Amino acid replacements in a minibinder for a Mucilaginibacter DUF4174 domain-containing protein

Target sequence: MIRIMLLSIFTLIQTSNKRVVSVYTIDANNASYQQQIKLLNEDKAGLTERDVIIKTYIYSDQTADKFKESRIKGYFTITLTGKDGGEKYRSTQPVTLQKLYSTIDAMPMRKDEVKQ

Starting binder sequence: DEESEMRRKLRRLGREYQEMRKNGNATPEAEREIFEAIKKVLREAPGVPLGREMLRAAEEAERSGKIRQFLIYVLLEVLDDEDEEEEERRRRQ

A model of the two together, with the target as the first chain:
């Protein structure tokens, strides 16, 4: 009985080894979406060094729940999710890698990583 | 107030469109009818900044032939108030 309760408590705490940049669009040909993908491809080494993975979502029946779950509005949105699963940044306009890196590099967990 | 009324009308149209898609009834003709009804709602709320933004998006969608994408955009903008609509239905009983 005690082991079952401990397992339930343990599953409430979740962390990840990756930061997630998620890019959402209603239309794959949206100009902001295309620009964001181009920008994210300009420095894959910098993203990898910060443990960032890129996920893209184009609205469909299969992705509708993800849009609703993330409260996506507008034709284009980018989010950054930290390793603790929390959203750290959101924009409906394309963002530079400089902005993403400054946001990540200011995180306490990132500062600890760099000292290792 | 003016924005709340606009959103209420858009939610009603949005749910109608969702039902059409669910039932396989979202023909181009049906989508055009919903699109025109949405534009009428937006034009009736000229003081609402979101409404003006949405009307500009509607005009661009019509020029580019992307009416379905515009309808999805409207759904995403108005779905957050589902709990409010449910409470309003209960009060009307």
């Amino acid at each position: 009985m005690i082991r079952i309760m401990l397992l339930s408590i343990f599953t409430l705490i979740q962390t990840s080894n990756k930061r997630v940049v998620s890019v959402y669009t209603i239309d794959a040909n949206n100009a902001s979406y295309q620009q964001q993908i181009k920008l994210l491809n300009e420095d894959k080494a910098g993203l990898t060094e910060r443990d960032v993975i890129i996920k893209t979502y184009i609205y469909s029946d299969q992705t509708a729940d993800k849009f609703k779950e993330s409260r996506i509005k507008g034709y284009f949105t980018i989010t950054l999710t930290g390793k603790d699963g929390g959203e750290k940044y959101r924009s409906t306009q394309p963002v530079t890698l400089q902005k993403l890196y400054s946001t990540i590099d200011a995180m306490p967990m990132r500062k600890d990583e760099v000292k290792q | 107030d003016e924005e709340s009324e606009m959103r209420r009308k858009l939610r009603r149209l949005g749910r109608e469109y969702q039902e059409m898609r669910k039932n396989g009834n979202a023909t181009p003709e049906a989508e055009r009818e919903i699109f025109e009804a949405i534009k009428k709602v937006l034009r009736e709320a000229p003081g609402v900044p979101l409404g003006r933004e949405m009307l500009r998006a509607a005009e661009e969608a019509e020029r580019s032939g992307k009416i379905r994408q515009f309808l999805i955009y409207v759904l995403l903008e108005v779905l957050d108030d589902e709990d409010e609509e449910e409470e309003e239905r209960r009060r009307r009983q």

All structures and outcomes here are computed predictions of the interface, and none is a laboratory measurement.

What does L76G/D80E do in the binder's fourth helix? Prediction: the modelled interaction gets much weaker, and no reliable pose emerges. In the parent sequence, Leu76 rests against target Ile26, Tyr59 and Phe67, while Asp80 forms salt bridges with target Arg71 and Lys73. Glutamate keeps that charge, but glycine removes a hydrophobic side chain and tends to destabilize helices, making it the likelier cause.

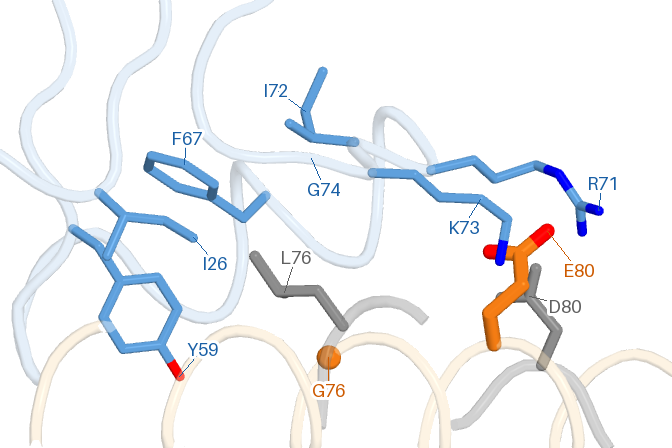
L76G/D80E laid onto the parent's pose near target Ile26, Tyr59, Phe67, Arg71 and Lys73, with old side chains gray, new ones orange and target residues blue. In every panel, a dashed line is a polar contact in that particular model; the text counts only contacts that most of the models share.

How does R21Q/I72L, in the first and fourth helices, compare with the parent sequence? Prediction: binding is far weaker, with no dependable placement. Glutamine lacks the charge for Arg21's salt bridge to target Asp61. Leucine branches differently from Ile72 and may fit less well against target Ile26 and Tyr59. Either could be responsible.

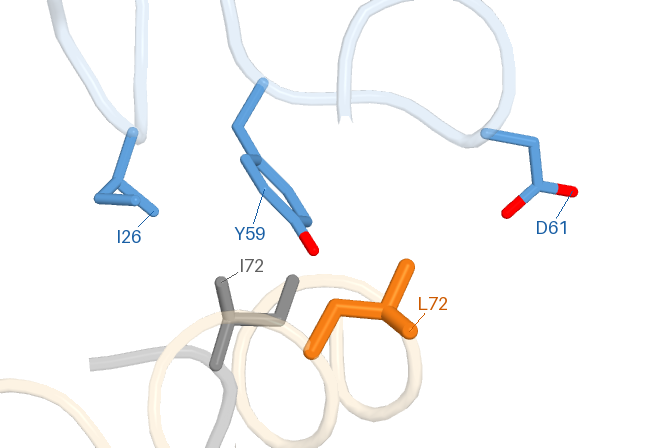
I72L with target Ile26, Tyr59 and Asp61.

What follows from Q69L/E82S, both in the fourth helix? Prediction: affinity decreases. Gln69 lies against target Ile26, whereas Leu69 meets Asp27, and binder Lys66 stops packing against that aspartate. A nonpolar side chain may be a poor neighbor for the carboxylate. Position 82 has no consistent target contact in either form.

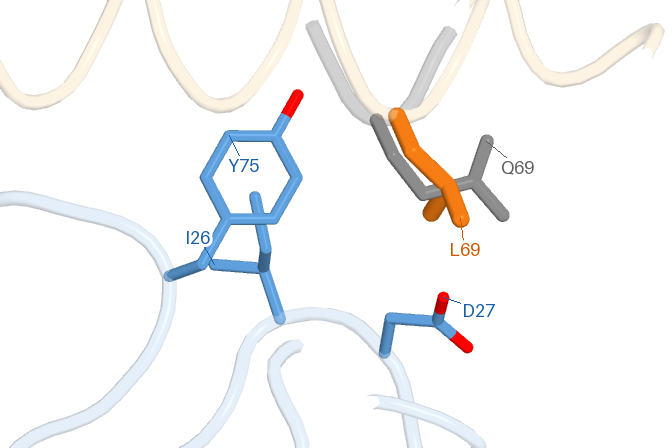
Q69L with target Ile26, Asp27 and Tyr75.

What happens with F70L/I72M in the same helix? Prediction: this candidate is greatly inferior by the score, and its pose is uncertain. Binder Phe70 only grazes target Tyr75, though it could support the binder's fold. Flexible methionine may not reproduce the fit of compact Ile72 against target Ile26 and Tyr59.

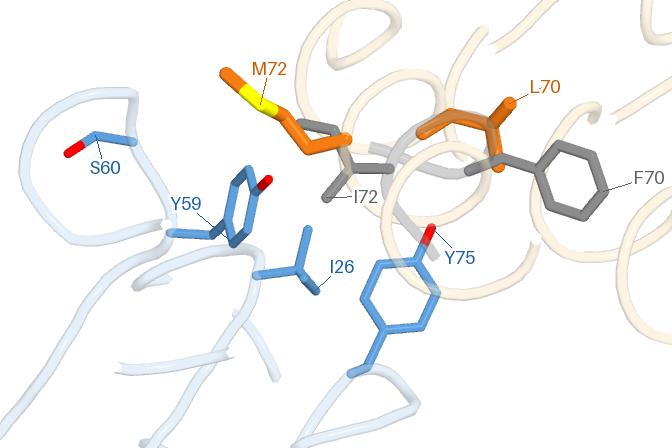
F70L/I72M with target Ile26, Tyr59 and Tyr75.

How does Q69V/Y73H/L76Y/E82D fare? Prediction: affinity decreases sharply, and no trustworthy pose is found. The parent's Tyr73 covers target Gly74 and Tyr75, and histidine offers a smaller, more polar ring. Tyrosine at 76 may crowd the space leucine fills beside target Ile26, Tyr59 and Phe67. Valine also alters the side chain that meets Ile26, so the cause cannot be isolated.

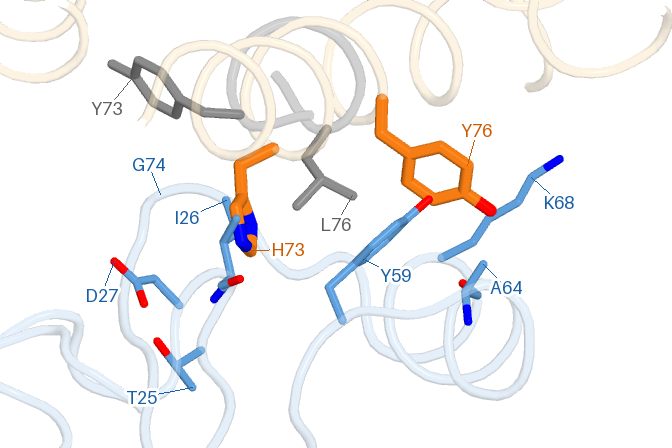
Y73H/L76Y laid onto the parent's pose near target Ile26, Tyr59 and Gly74.

What is the effect of R21K/K66D/Y73A/E82Q? Prediction: the modelled interaction gets far weaker, leaving the binder's placement unresolved. Lys66, in a binder loop, pairs with target Asp27, so aspartate there would turn attraction into repulsion. Alanine removes the ring that covers target Gly74 and Tyr75. Lysine at 21 at least retains the charge facing target Asp61.

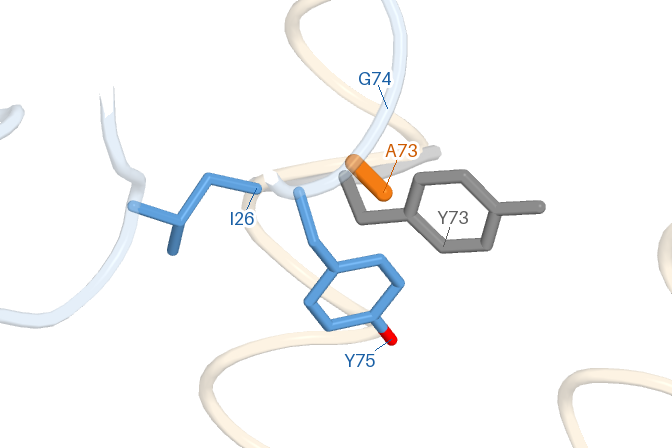
Y73A with target Ile26, Gly74 and Tyr75.

Where does N23S/I72P/Y73L/E77D stand? Prediction: it is computed to be highly unfavorable, without a reliable pose. Proline probably distorts the fourth helix where Ile72 meets target Ile26 and Tyr59. The aromatic ring at 73 also goes, and aspartate shortens Glu77, which lies along target Lys73 and hydrogen-bonds to the Gly74 backbone. Binder Asn23 has no lasting contact to lose.

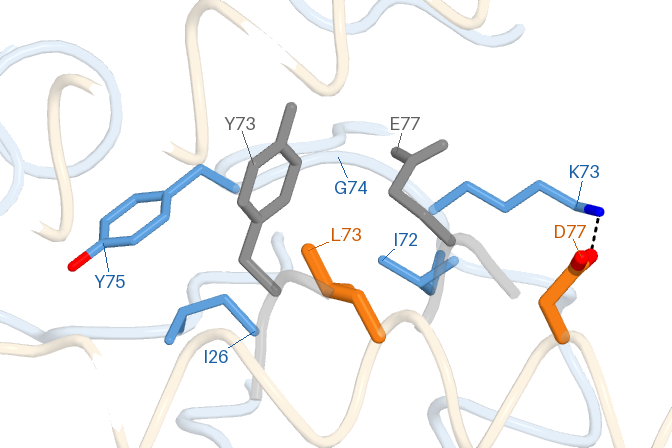
Y73L/E77D with target Ile26, Lys73, Gly74 and Tyr75.

What comes of A57M/D80V, in the third and fourth helices? Prediction: the modelled interaction gets stronger. Ala57 hardly reaches target Tyr75, but the longer methionine packs against it. Val80 gives up the salt bridges to target Arg71 and Lys73 and lies against those residues instead, plausibly along their hydrocarbon stems. Binder Glu87 gains a salt bridge to Arg71, while Glu77 loses its hydrogen bond to Gly74. Added packing may explain the gain, though neither replacement is tested alone. This candidate becomes the parent sequence.

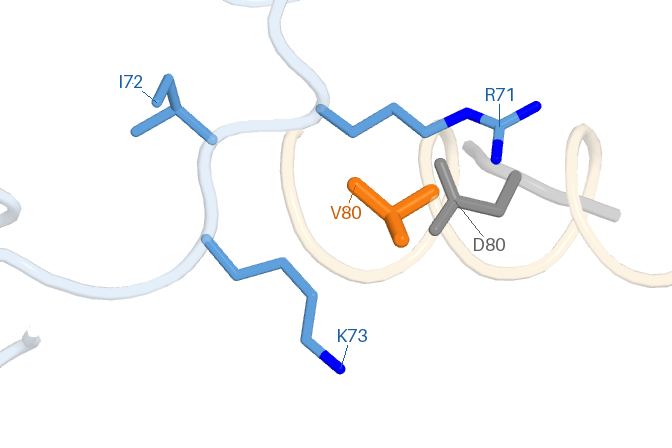
D80V with target Arg71, Ile72 and Lys73.

How does M57Q/Q69K/F70M/E77R compare with this parent? Prediction: binding is weaker. Gln57 still meets target Tyr75, Met70 packs against it too, and Lys69 contacts target Ile26 and Asp27. However, Arg77 puts a positive charge beside target Lys73, where Glu77 makes a salt bridge in the parent. That repulsion may outweigh its new hydrogen bond to the Lys73 backbone and the salt bridges that binder Asp81 and Glu84 gain with the same lysine.

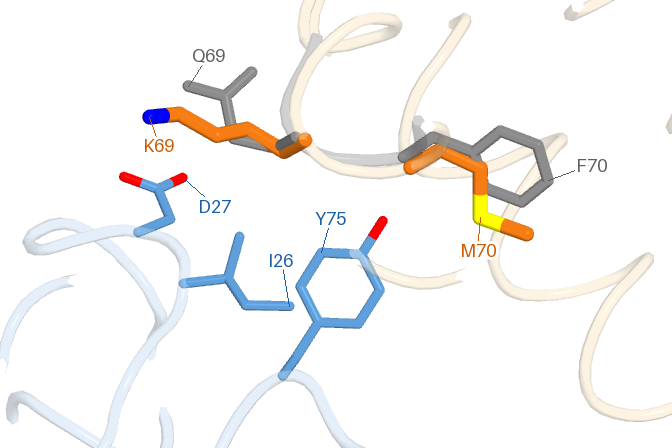
Q69K/F70M with target Ile26, Asp27 and Tyr75.

What does R21Y/I72L/Y73A/D83N bring? Prediction: affinity decreases steeply, and the pose cannot be trusted. The candidate removes the charge facing target Asp61, reshapes the side chain against Ile26 and Tyr59, and strips away the ring over Gly74 and Tyr75. Binder Asp83 only brushes target Arg71, so its replacement probably matters less.

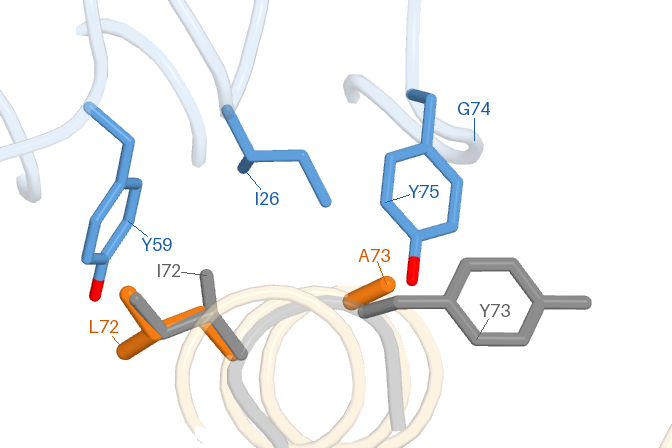
I72L/Y73A laid onto the parent's pose near target Ile26, Tyr59, Gly74 and Tyr75.

What happens with Q69S/Y73F/V80I/D83E, all in the fourth helix? Prediction: the candidate is inferior by the score. Ser69 makes only glancing contacts, as Gln69 does in this parent. Phe73 still covers target Gly74 and Tyr75, and Ile80 still meets Arg71 and Lys73. Binder Glu83 and Asp81 even gain salt bridges, to Arg71 and Lys73 respectively. These contacts do not explain the decline.

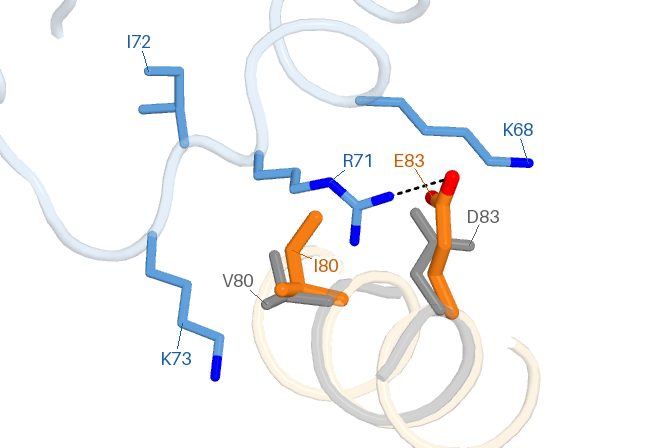
V80I/D83E with target Lys68, Arg71 and Lys73.

And how does E5K/M6D/Y73F/D83E fare? Prediction: affinity increases. Phe73 keeps the packing on target Gly74 and Tyr75, so the tyrosine hydroxyl appears dispensable. Glu83, one carbon longer than aspartate, reaches target Arg71 for packing and a salt bridge. Positions 5 and 6, in the first helix, make no regular target contact before or after. The previous candidate also carries Y73F/D83E, so either Q69S/V80I is costly there or E5K/M6D helps indirectly here, or both. All four replacements pass into the parent sequence.

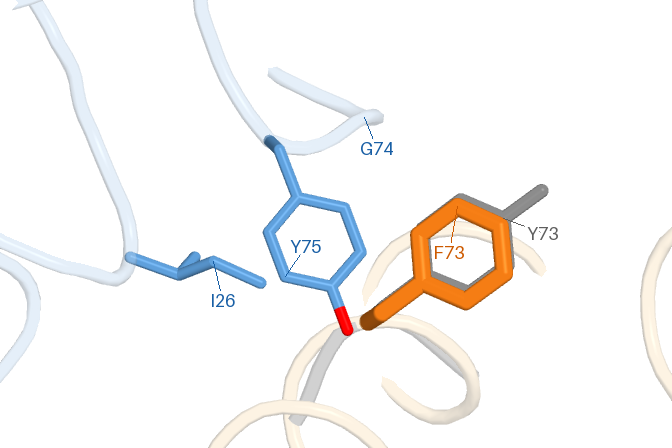
Y73F with target Ile26, Gly74 and Tyr75.

What results from R21P/L75V/L76I/E83D? Prediction: binding is much weaker. Pro21 loses the salt bridge to target Asp61 and may disturb the first helix. Asp83 leaves target Arg71 for Lys68, costing another ion pair, although binder Asp81 gains one with Lys73. Ile76 keeps target Tyr59 and Phe67 while trading Lys73 for Ile26, and Val75, like leucine, merely skims Tyr59. The lost salt bridges are a plausible cause.

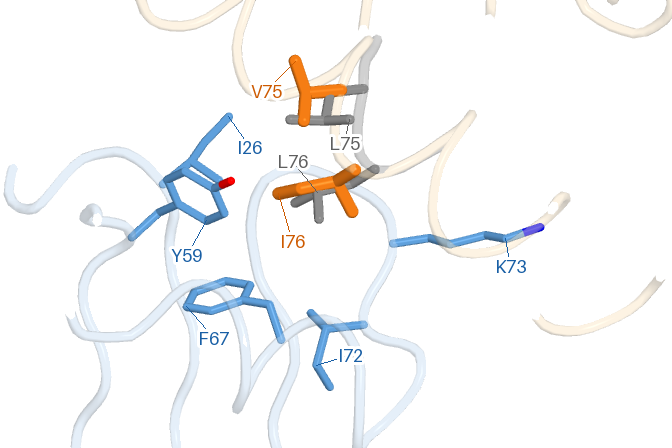
L75V/L76I with target Ile26, Tyr59, Phe67 and Lys73.

How does Q69A/F70M/F73Y/E77K compare? Prediction: the modelled interaction gets weaker. Position 69 shifts from target Asp27 to Tyr75, Met70 makes a backbone hydrogen bond with Tyr75, and the restored Tyr73 adds contacts with target Ile26 and Lys73. Binder Glu84 also pairs with Lys73. Yet Lys77 brings a positive charge close to that target lysine, as Arg77 does, again suggesting a cost from repulsion.

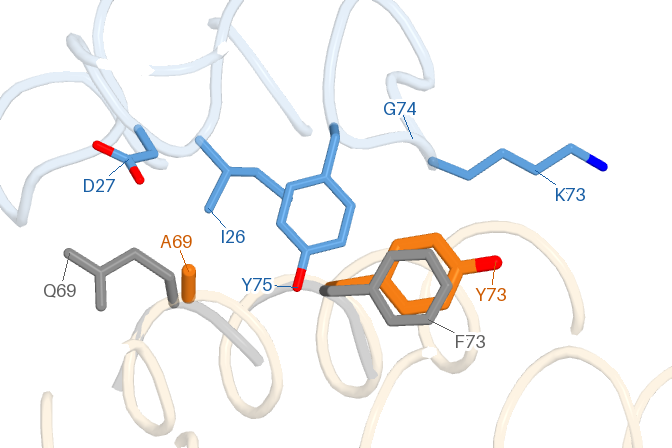
Q69A/F73Y with target Ile26, Asp27, Lys73, Gly74 and Tyr75.

What is the effect of F70L/V80F? Prediction: it is computed to be very unfavorable. Leu70 grazes target Tyr75 just as phenylalanine does, and Phe80 keeps target Arg71 and Lys73 while adding Lys68. The contacts offer no clear explanation. The ring may be too bulky at 80, or the binder may need Phe70, since F70L also appears in an earlier candidate that scores poorly.

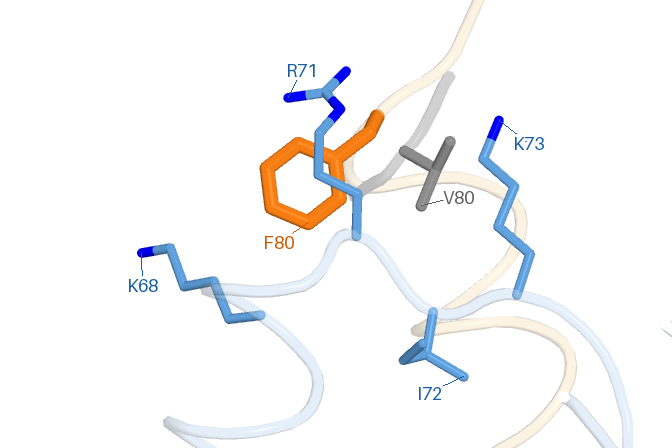
V80F with target Lys68, Arg71 and Lys73.

What does S64D/Q69F do? Prediction: affinity is essentially unchanged. Position 64, in the third helix, stays clear of consistent target contact. Phe69 spreads across target Ile26, Asp27 and Tyr75, where Gln69 packs only against Asp27, but the wider contact brings no evident benefit. The parent sequence is retained.

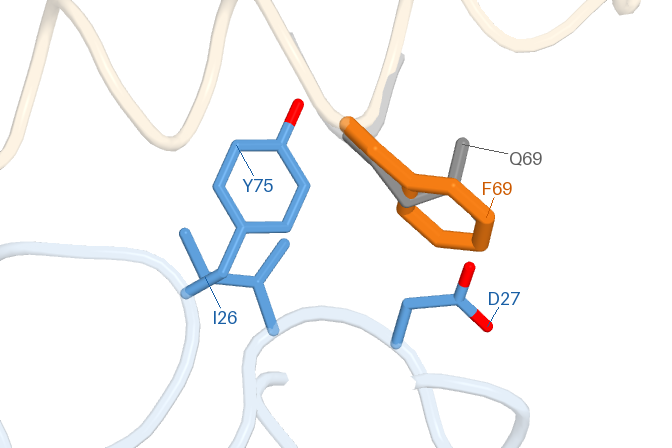
Q69F with target Ile26, Asp27 and Tyr75.

The best design overall carries E5K/M6D/A57M/Y73F/D80V/D83E. Its interface is modelled with confidence, and its predicted binding is stronger than that of the starting design.

Final binder sequence: DEESKDRRKLRRLGREYQEMRKNGNATPEAEREIFEAIKKVLREAPGVPLGREMLRMAEEAERSGKIRQFLIFVLLEVLVDEEEEEEERRRRQ

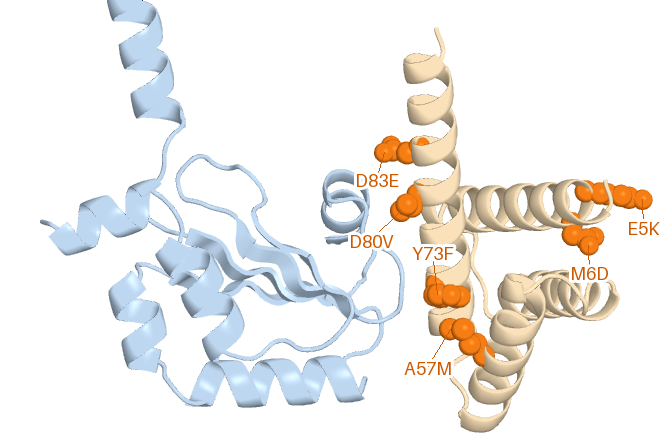
The final complex, with the target pale blue, the binder pale orange and side chains that differ from the start as orange spheres.

For this target, the predictions favor a hydrophobic face on the binder's fourth helix, flanked by complementary charges. Ile72 meets target Ile26 and Tyr59, Leu76 meets Tyr59 and Phe67, and an aromatic ring at 73 covers Gly74 and Tyr75. Met57 adds packing on Tyr75 from the third helix, and compact Val80 suits the space beside Arg71 and Lys73. Around this core, the favored designs keep Arg21 and Lys66 opposite target Asp61 and Asp27, Glu77 beside Lys73, and Glu83 and Glu87 opposite Arg71. Position 69 accepts glutamine or, alongside S64D, phenylalanine.

The predictions argue against glycine or proline in the contacting helices, loss of the ring at 73, a positive charge at 77 and larger side chains at 80. Every candidate that replaces Arg21, Phe70, Ile72 or Leu76 also scores worse. Because replacements always come in groups, these preferences are inferences, and extra contacts alone do not guarantee stronger predicted binding.